# Notebook: editing a minibinder against a Mor transcription activator domain-containing protein

The target was a Mor transcription activator domain-containing protein from Gammaproteobacteria, and the chain used may be one domain of it. The binder was a 78-residue helical minibinder. Every pose and every verdict on binding below came out of structure prediction; nothing was measured at the bench.

Target sequence: MVIEIIAIIGLNSTMKLIKSFGGTTFPIGKGIRFLGGPNAKRLRTILSDAEIKELSIYFAGVPLYLPRCDRVLREIRNRVFLKEYHAMRQAGASSLKCMRELPPKYGVTDRYGWDLLKKHRELVKSTGSVK

Starting binder sequence: MSEEERRALEEALRVGREEAERLLKKVDLSPRSRAFFRRVVRVYATIFSDFSPEEIRRLTRSAAKTVMYLDRARRALQ

Modelled complex:
Amino acid sequence: MVIEIIAIIGLNSTMKLIKSFGGTTFPIGKGIRFLGGPNAKRLRTILSDAEIKELSIYFAGVPLYLPRCDRVLREIRNRVFLKEYHAMRQAGASSLKCMRELPPKYGVTDRYGWDLLKKHRELVKSTGSVK
Amino acid sequence: MSEEERRALEEALRVGREEAERLLKKVDLSPRSRAFFRRVVRVYATIFSDFSPEEIRRLTRSAAKTVMYLDRARRALQ
Repeated sequence: MVIEIIAIIGLNSTMKLIKSFGGTTFPIGKGIRFLGGPNAKRLRTILSDAEIKELSIYFAGVPLYLPRCDRVLREIRNRVFLKEYHAMRQAGASSLKCMRELPPKYGVTDRYGWDLLKKHRELVKSTGSVK
Repeated sequence: MSEEERRALEEALRVGREEAERLLKKVDLSPRSRAFFRRVVRVYATIFSDFSPEEIRRLTRSAAKTVMYLDRARRALQ
């Protein structure tokens, strides 16, 4: 599952992996034969050697199923974006500074970032979060 | 982060850790797989800190199944 991959290589590297190889079953081998082989070479275009090694350790020759379009990954990205935004605001950063930095970091447009903040504010309001 | 958000995060982490440790008492996982499982649970609880305690426990049980599958597959290939 996508979240286990995130735990190994992080959110940003997982997004790259899904963008490049989504909709495939990616062969993950083990040991030096995999790490020196053509499939590890393909991964090096987007992942570090350390990340590839960690994937081989934890998947241990089990093929990696990569969804083509992943709603869960987008939801996770959006949650992490919002958490970082609010942390930056609490540390004193202006909303303009946050929105200059965060949308490029998470690979979304400025408009998408502002829309996400608006949707979150509306969601909090509609759930009656008064506490 | 707000005080409410900090409290929710701390509760989610506590619930996830408690469920993870309960499950770890019942399973035969390598030390590496145990460490990985705790790491996965921390990631789940951090991302989904607004989920109810039962939802966090359910995610933790789901993570355990995946980690046990990978641990068994890794042992078979040794």

In the starting model, the binder's helix 2 supplied much of the contact. Its Phe36 lay against the target's Glu4, Ile8 and Tyr58, while Val40, Val43 and Tyr44 covered the target's Ile3, Glu4 and Ala7. The side chain of binder Arg39 hydrogen-bonded to the target's backbone at Ala7 and Ile8. Further along, binder Ile47 and Phe48 met the target's Ile76, and in the loop that follows, binder Asp50 formed a salt bridge with the target's Arg79. Helix 3 of the binder added a second, mostly apolar strip, in which Leu70, Ala73 and Leu77 faced the target's Phe59, Val62 and Gly61.

Each step below edited the parent sequence, meaning the best design so far, and was compared with it.

## Step 1: I47V, D50T

Two edits were made together near the end of helix 2. Ile47 of the binder had packed against the target's Ile76, and Asp50, in the loop, had paired its negative charge with the target's Arg79. Valine is a slightly smaller apolar residue; threonine is polar but uncharged.

The modelled interaction got weaker, and the parent sequence stayed as it was. No reliable placement emerged for either new side chain, so new contacts could not be read. The loss of the charge opposite Arg79 may have contributed, but the smaller residue at 47 changed at the same time, and the step could not separate them.

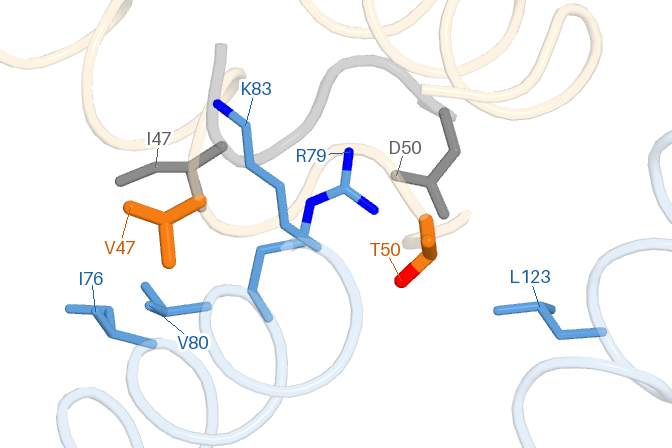
Close-up of I47V and D50T, with the old side chains gray, the new ones orange, and the target's Ile76, Arg79, Val80, Lys83 and Leu123 blue. Here and below, any dashes link polar atoms that lie close in one sampled model; the text follows the consensus of the predictions, so the two can differ.

## Step 2: T46W, I47S

This pair sat on neighboring residues of helix 2. The backbone of binder Thr46 had hydrogen-bonded to the target's Lys83, and the side chain of Ile47 had rested on the target's Ile76. The edits put a large aromatic at 46 and a small polar residue at 47.

Again the modelled interaction got weaker, and the parent sequence was kept. The model was unsure where both new residues belonged. Serine offers little apolar surface to Ile76, which is a plausible part of the loss, though the bulky tryptophan beside it could equally have been responsible.

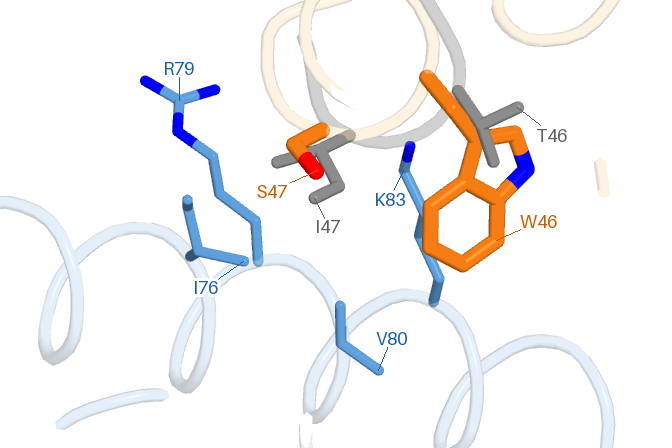
Close-up of T46W and I47S, showing the target's Ile76, Arg79, Val80 and Lys83.

## Step 3: S2A

Ser2 lay in the loop at the start of the binder, where its backbone, not its side chain, hydrogen-bonded to the target's Gln90. The edit removed the side-chain hydroxyl.

The modelled interaction held about level, so the parent sequence did not change. Ala2 now leaned on Gln90 without the earlier hydrogen bond, and the backbone bond from binder Thr46 to the target's Lys83 was also absent. The hydroxyl had made no listed contact of its own, which fits its removal costing little.

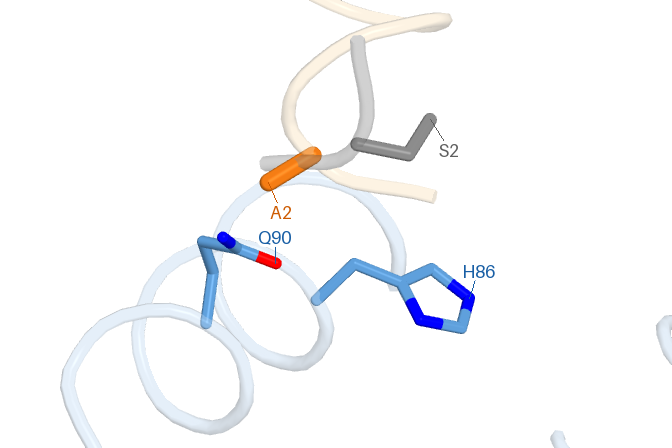
Close-up of S2A, with the target's His86 and Gln90.

## Step 4: L70E

Leu70, on helix 3 of the binder, had packed against the target's aromatic Phe59. The edit replaced an apolar side chain with a negatively charged one of broadly similar length.

A weaker modelled interaction was the result, and the edit was not carried forward. Glu70 had no dependable position in the prediction. The likely reason is polarity: a carboxylate gains little from an aromatic ring and gives up water to sit beside it.

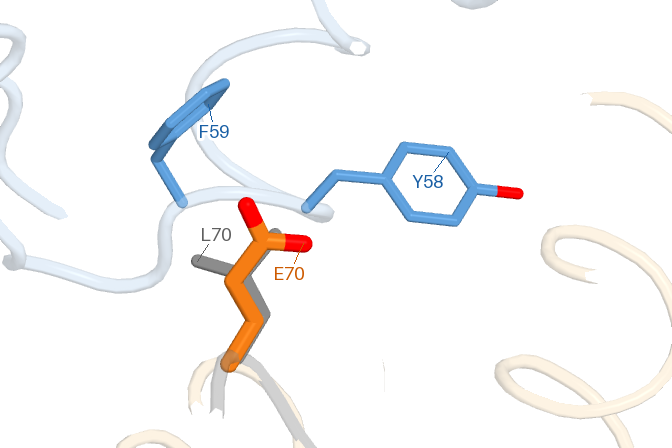
Close-up of L70E, with the variant laid onto the earlier design's pose and the target's Tyr58 and Phe59 drawn.

## Step 5: A73V

Ala73 came one helical turn after Leu70 and touched the target's Val62. Valine kept the position apolar while adding a little bulk.

There was no real change in the modelled interaction, and the parent sequence stood. Val73 still met Val62, and binder Leu70 now reached Val62 as well. The modest growth in size appears to have been tolerated, but the extra contact brought no predicted gain.

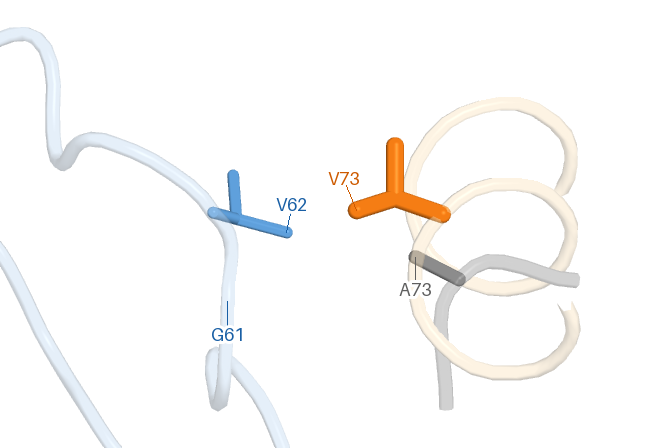
Close-up of A73V, with the target's Gly61 and Val62.

## Step 6: S62R

Ser62 was on helix 3, at a position with no steady contact to the target. The edit exchanged a small polar residue for a long, positively charged one.

The modelled interaction got stronger, and S62R entered the parent sequence. Arg62 made no steady contact with the target either, so the interface does not explain the gain.

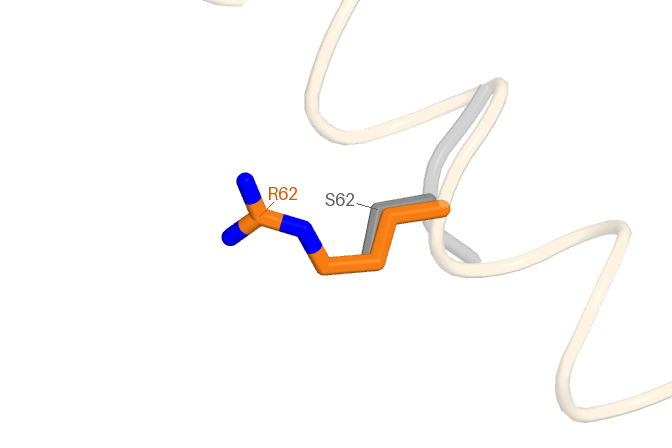
Close-up of S62R, where no target residue is close enough to be drawn.

## Step 7: L70F

Position 70 was edited again, this time in the parent sequence carrying Arg62. Leu70 still packed on the target's Phe59, and the edit set a flat aromatic ring in its place.

The modelled interaction came out much the same, and leucine was retained. Phe70 kept the contact with the target's Phe59 and also touched Met1 and Val62. The larger apolar surface probably accounts for the wider reach, yet in this parent sequence it earned no clear predicted advantage.

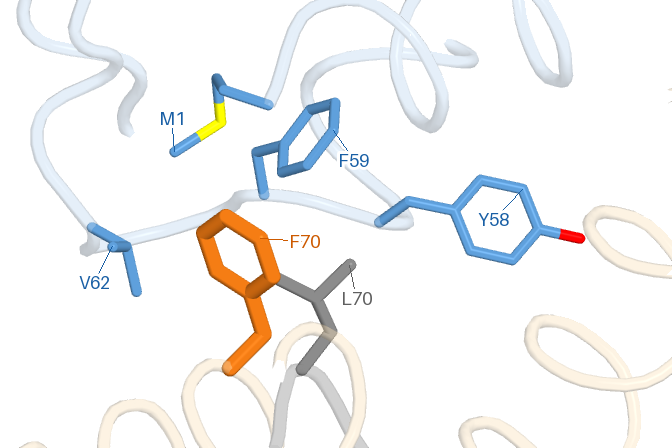
Close-up of L70F, with the target's Met1, Tyr58, Phe59 and Val62.

## Step 8: A73D, L77M

Both edits were on helix 3. Ala73 made only marginal contact with the target's Val62 in this parent sequence, while Leu77, near the end of the binder, packed on the target's Gly61. The edits introduced a negative charge at 73 and a more flexible apolar side chain at 77.

Little separated the pair from the parent sequence in modelled interaction, and neither edit was adopted. Asp73 lay against Val62, whereas Met77 no longer held a steady contact. With both changed at once, small effects may have offset each other, or neither position may matter much to the prediction.

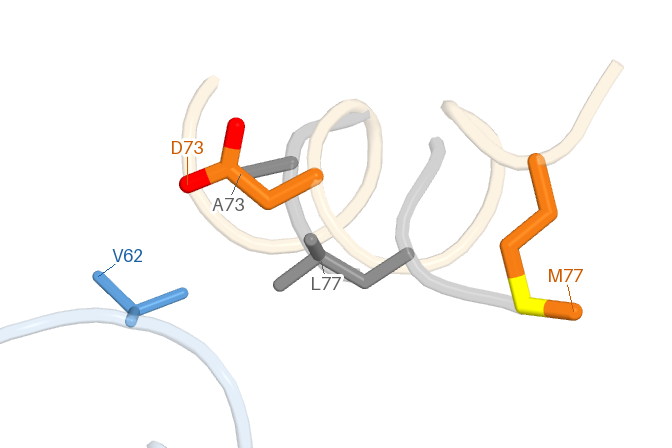
Close-up of A73D and L77M, with the old binder laid onto the new pose and the target's Val62 drawn.

## Step 9: E55R

Glu55 stood near the start of helix 3 and had no steady contact with the target. The edit reversed its charge from negative to positive.

Here the modelled interaction got stronger, and E55R joined S62R in the parent sequence. As Arg55 also lacked steady target contact, the contacts leave the improvement unexplained.

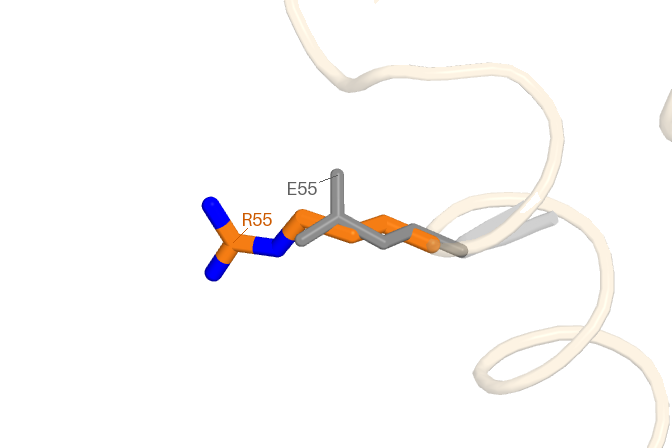
Close-up of E55R, where no target residue is close enough to be drawn.

## Step 10: F36L, D50Y

Phe36, on helix 2, had packed on the target's Glu4, Ile8 and Tyr58. Asp50, in the loop, held its salt bridge with the target's Arg79. One edit traded an aromatic for a smaller apolar residue; the other traded a charged residue for a large aromatic.

The modelled interaction got much weaker, and both edits were dropped. Leu36 kept Ile8 and Tyr58 but no longer touched Glu4, and Tyr50 made no steady target contact. Elsewhere, binder Val40 gained a contact with the target's Ala7, while binder Tyr69 lost Val62. Less aromatic surface and a missing salt bridge are both reasonable suspects, and this step could not divide the blame.

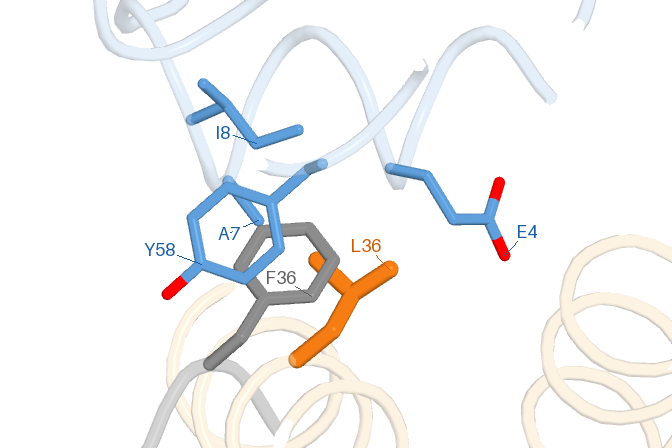
Close-up of F36L, with the target's Glu4, Ala7, Ile8 and Tyr58.

## Step 11: A73L

Ala73 was still only marginally in touch with the target's Val62. Leucine is apolar like valine, but larger.

The modelled interaction got much weaker, so alanine remained. Leu73 did pack on Val62, but binder Tyr69 lost its own contact with that same residue. Size is the likely problem: the longer side chain may have crowded a spot where valine had been accepted.

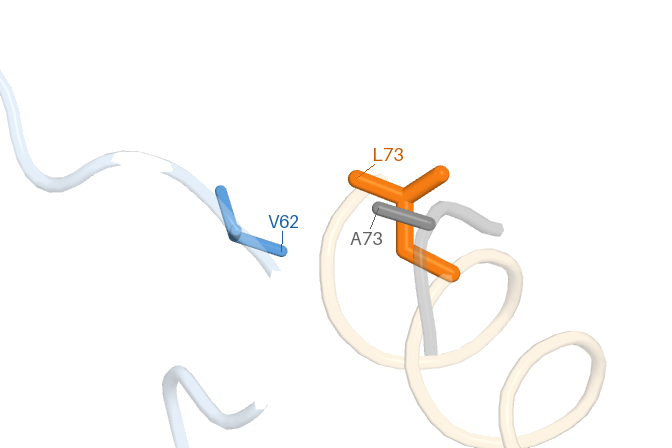
Close-up of A73L, with the target's Val62.

## Step 12: F36Y, I47V

Both edits were on helix 2. Phe36 packed on the target's Glu4, Ile8 and Tyr58, and Ile47 on Ile76. Tyrosine keeps the ring but adds a hydroxyl; valine trims the side chain slightly.

Once more the modelled interaction got much weaker, and the parent sequence was unchanged. The prediction gave no trustworthy position for either replacement. A polar hydroxyl in a largely apolar contact could be costly, but I47V came with it, so the cause stays open.

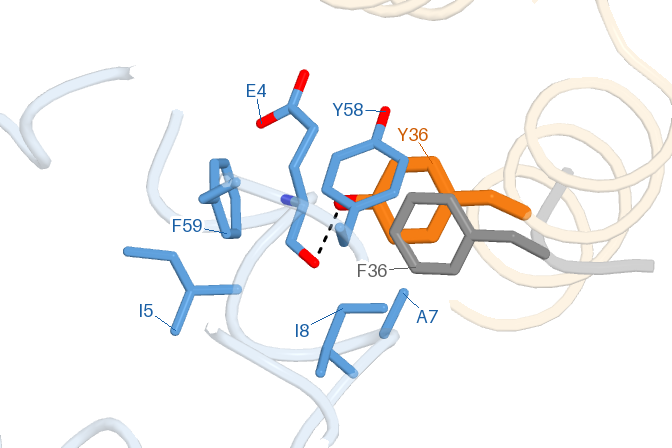
Close-up of F36Y, with the target's Glu4, Ile5, Ala7, Ile8, Tyr58 and Phe59.

## Step 13: R22K

Arg22 was on helix 1 and had no steady contact with the target. Lysine preserved the positive charge.

The modelled interaction barely moved, and arginine stayed. Lys22 had no steady target contact either, in keeping with a like-for-like charge away from the interface.

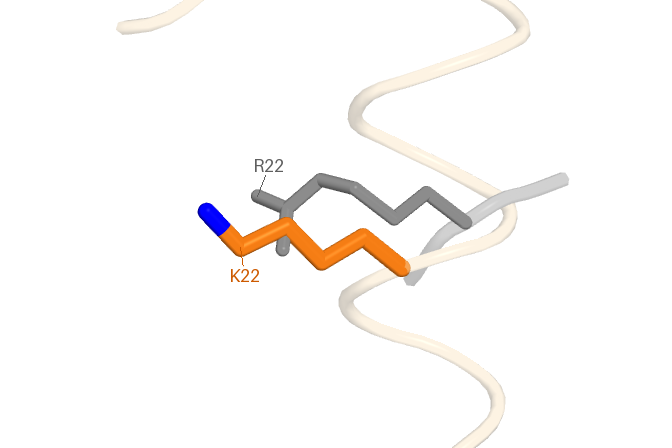
Close-up of R22K, where no target residue is close enough to be drawn.

## Step 14: R6K

Arg6, also on helix 1, likewise lacked a steady target contact. The edit was again arginine to lysine.

No meaningful shift appeared in the modelled interaction, and the parent sequence was kept. Lys6 stayed without steady contact, and the retained charge probably explains the flat result.

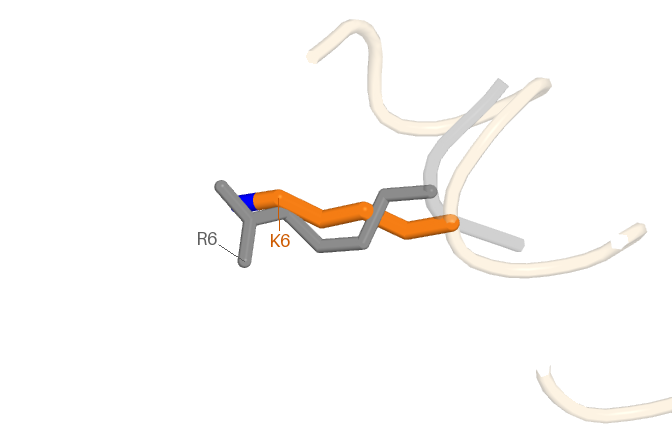
Close-up of R6K, where no target residue is close enough to be drawn.

## Step 15: L59F, L70F

Two leucines on helix 3 became phenylalanines. Leu59 of the binder had no steady target contact, while Leu70 packed on the target's Phe59 and Val62.

The modelled interaction got much stronger, and both edits passed into the parent sequence. The binder's new Phe59 packed on the target's Ile3, and its Phe70 touched the target's Met1, Phe59 and Val62. The backbone of binder Ile47 also gained a hydrogen bond to the target's Arg79. Added aromatic surface against apolar residues is the probable reason. L70F alone had made little difference in an earlier parent sequence that lacked Arg55, and L59F was not tried alone, so the gain belongs to the pair.

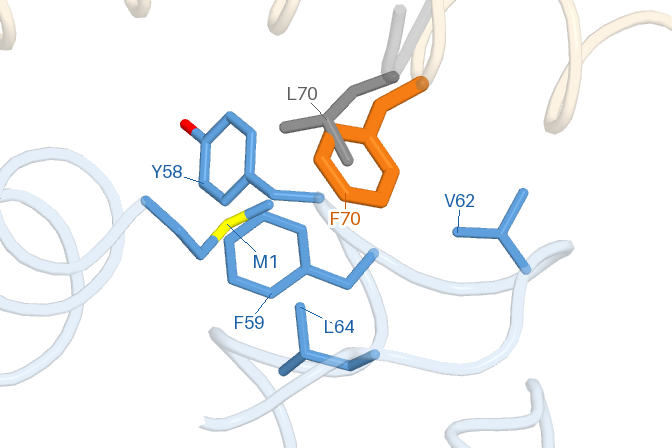
Close-up of L70F, with the target's Met1, Tyr58, Phe59, Val62 and Leu64.

## Step 16: D50Y

Asp50 still formed its salt bridge with the target's Arg79. This time the tyrosine edit was made by itself.

The modelled interaction got much weaker, and aspartate was kept. Tyr50 packed on Arg79, and binder Arg39 gained contact with the target's Ala7, but binder Phe48 lost Arg79. Contact with the arginine was evidently no substitute for an opposite charge, which is the likeliest reason for the drop.

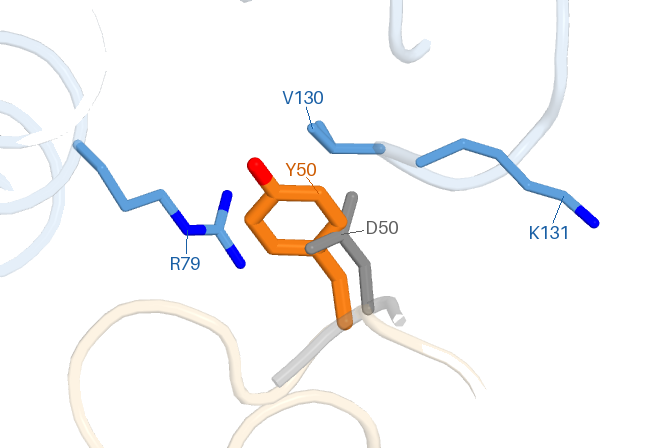
Close-up of D50Y, with the target's Arg79, Val130 and Lys131.

## The final design

The best design overall was the parent sequence left by step 15, carrying E55R, L59F, S62R and L70F. Its modelled interaction was much stronger than that of the starting design, and its interface was predicted with confidence.

Final binder sequence: MSEEERRALEEALRVGREEAERLLKKVDLSPRSRAFFRRVVRVYATIFSDFSPERIRRFTRRAAKTVMYFDRARRALQ

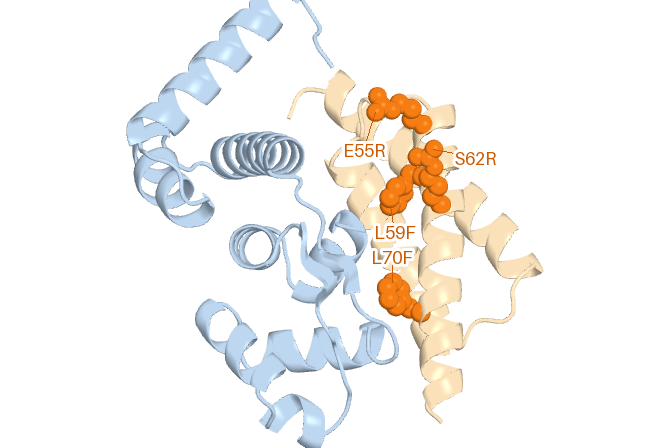
The whole final complex, with the target pale blue, the binder pale orange, and the side chains that differ from the start shown as orange spheres.

## What this target wants from a binder

The predictions favor a negative charge at binder position 50, facing the target's Arg79. Tyrosine there was costly on its own, and threonine was part of a losing pair.

Along helix 2, they favor keeping Phe36 against the target's Glu4, Ile8 and Tyr58, and Ile47 against Ile76. Every replacement at these two positions came in a losing pair, so the advice is sensible but not proven for either residue alone.

On helix 3, position 70 needs an apolar side chain over the target's Phe59. Glutamate weakened the prediction, leucine served, and phenylalanine helped when binder Phe59 arrived with it to cover the target's Ile3. Position 73 is best kept small: valine was tolerated, leucine was not, and aspartate was neutral only alongside L77M.

Arginine at binder positions 55 and 62 is also favored, though no contact shows why. It is a reminder that a predicted gain can come from outside the visible interface, and that a new contact, as with Leu73, does not guarantee one.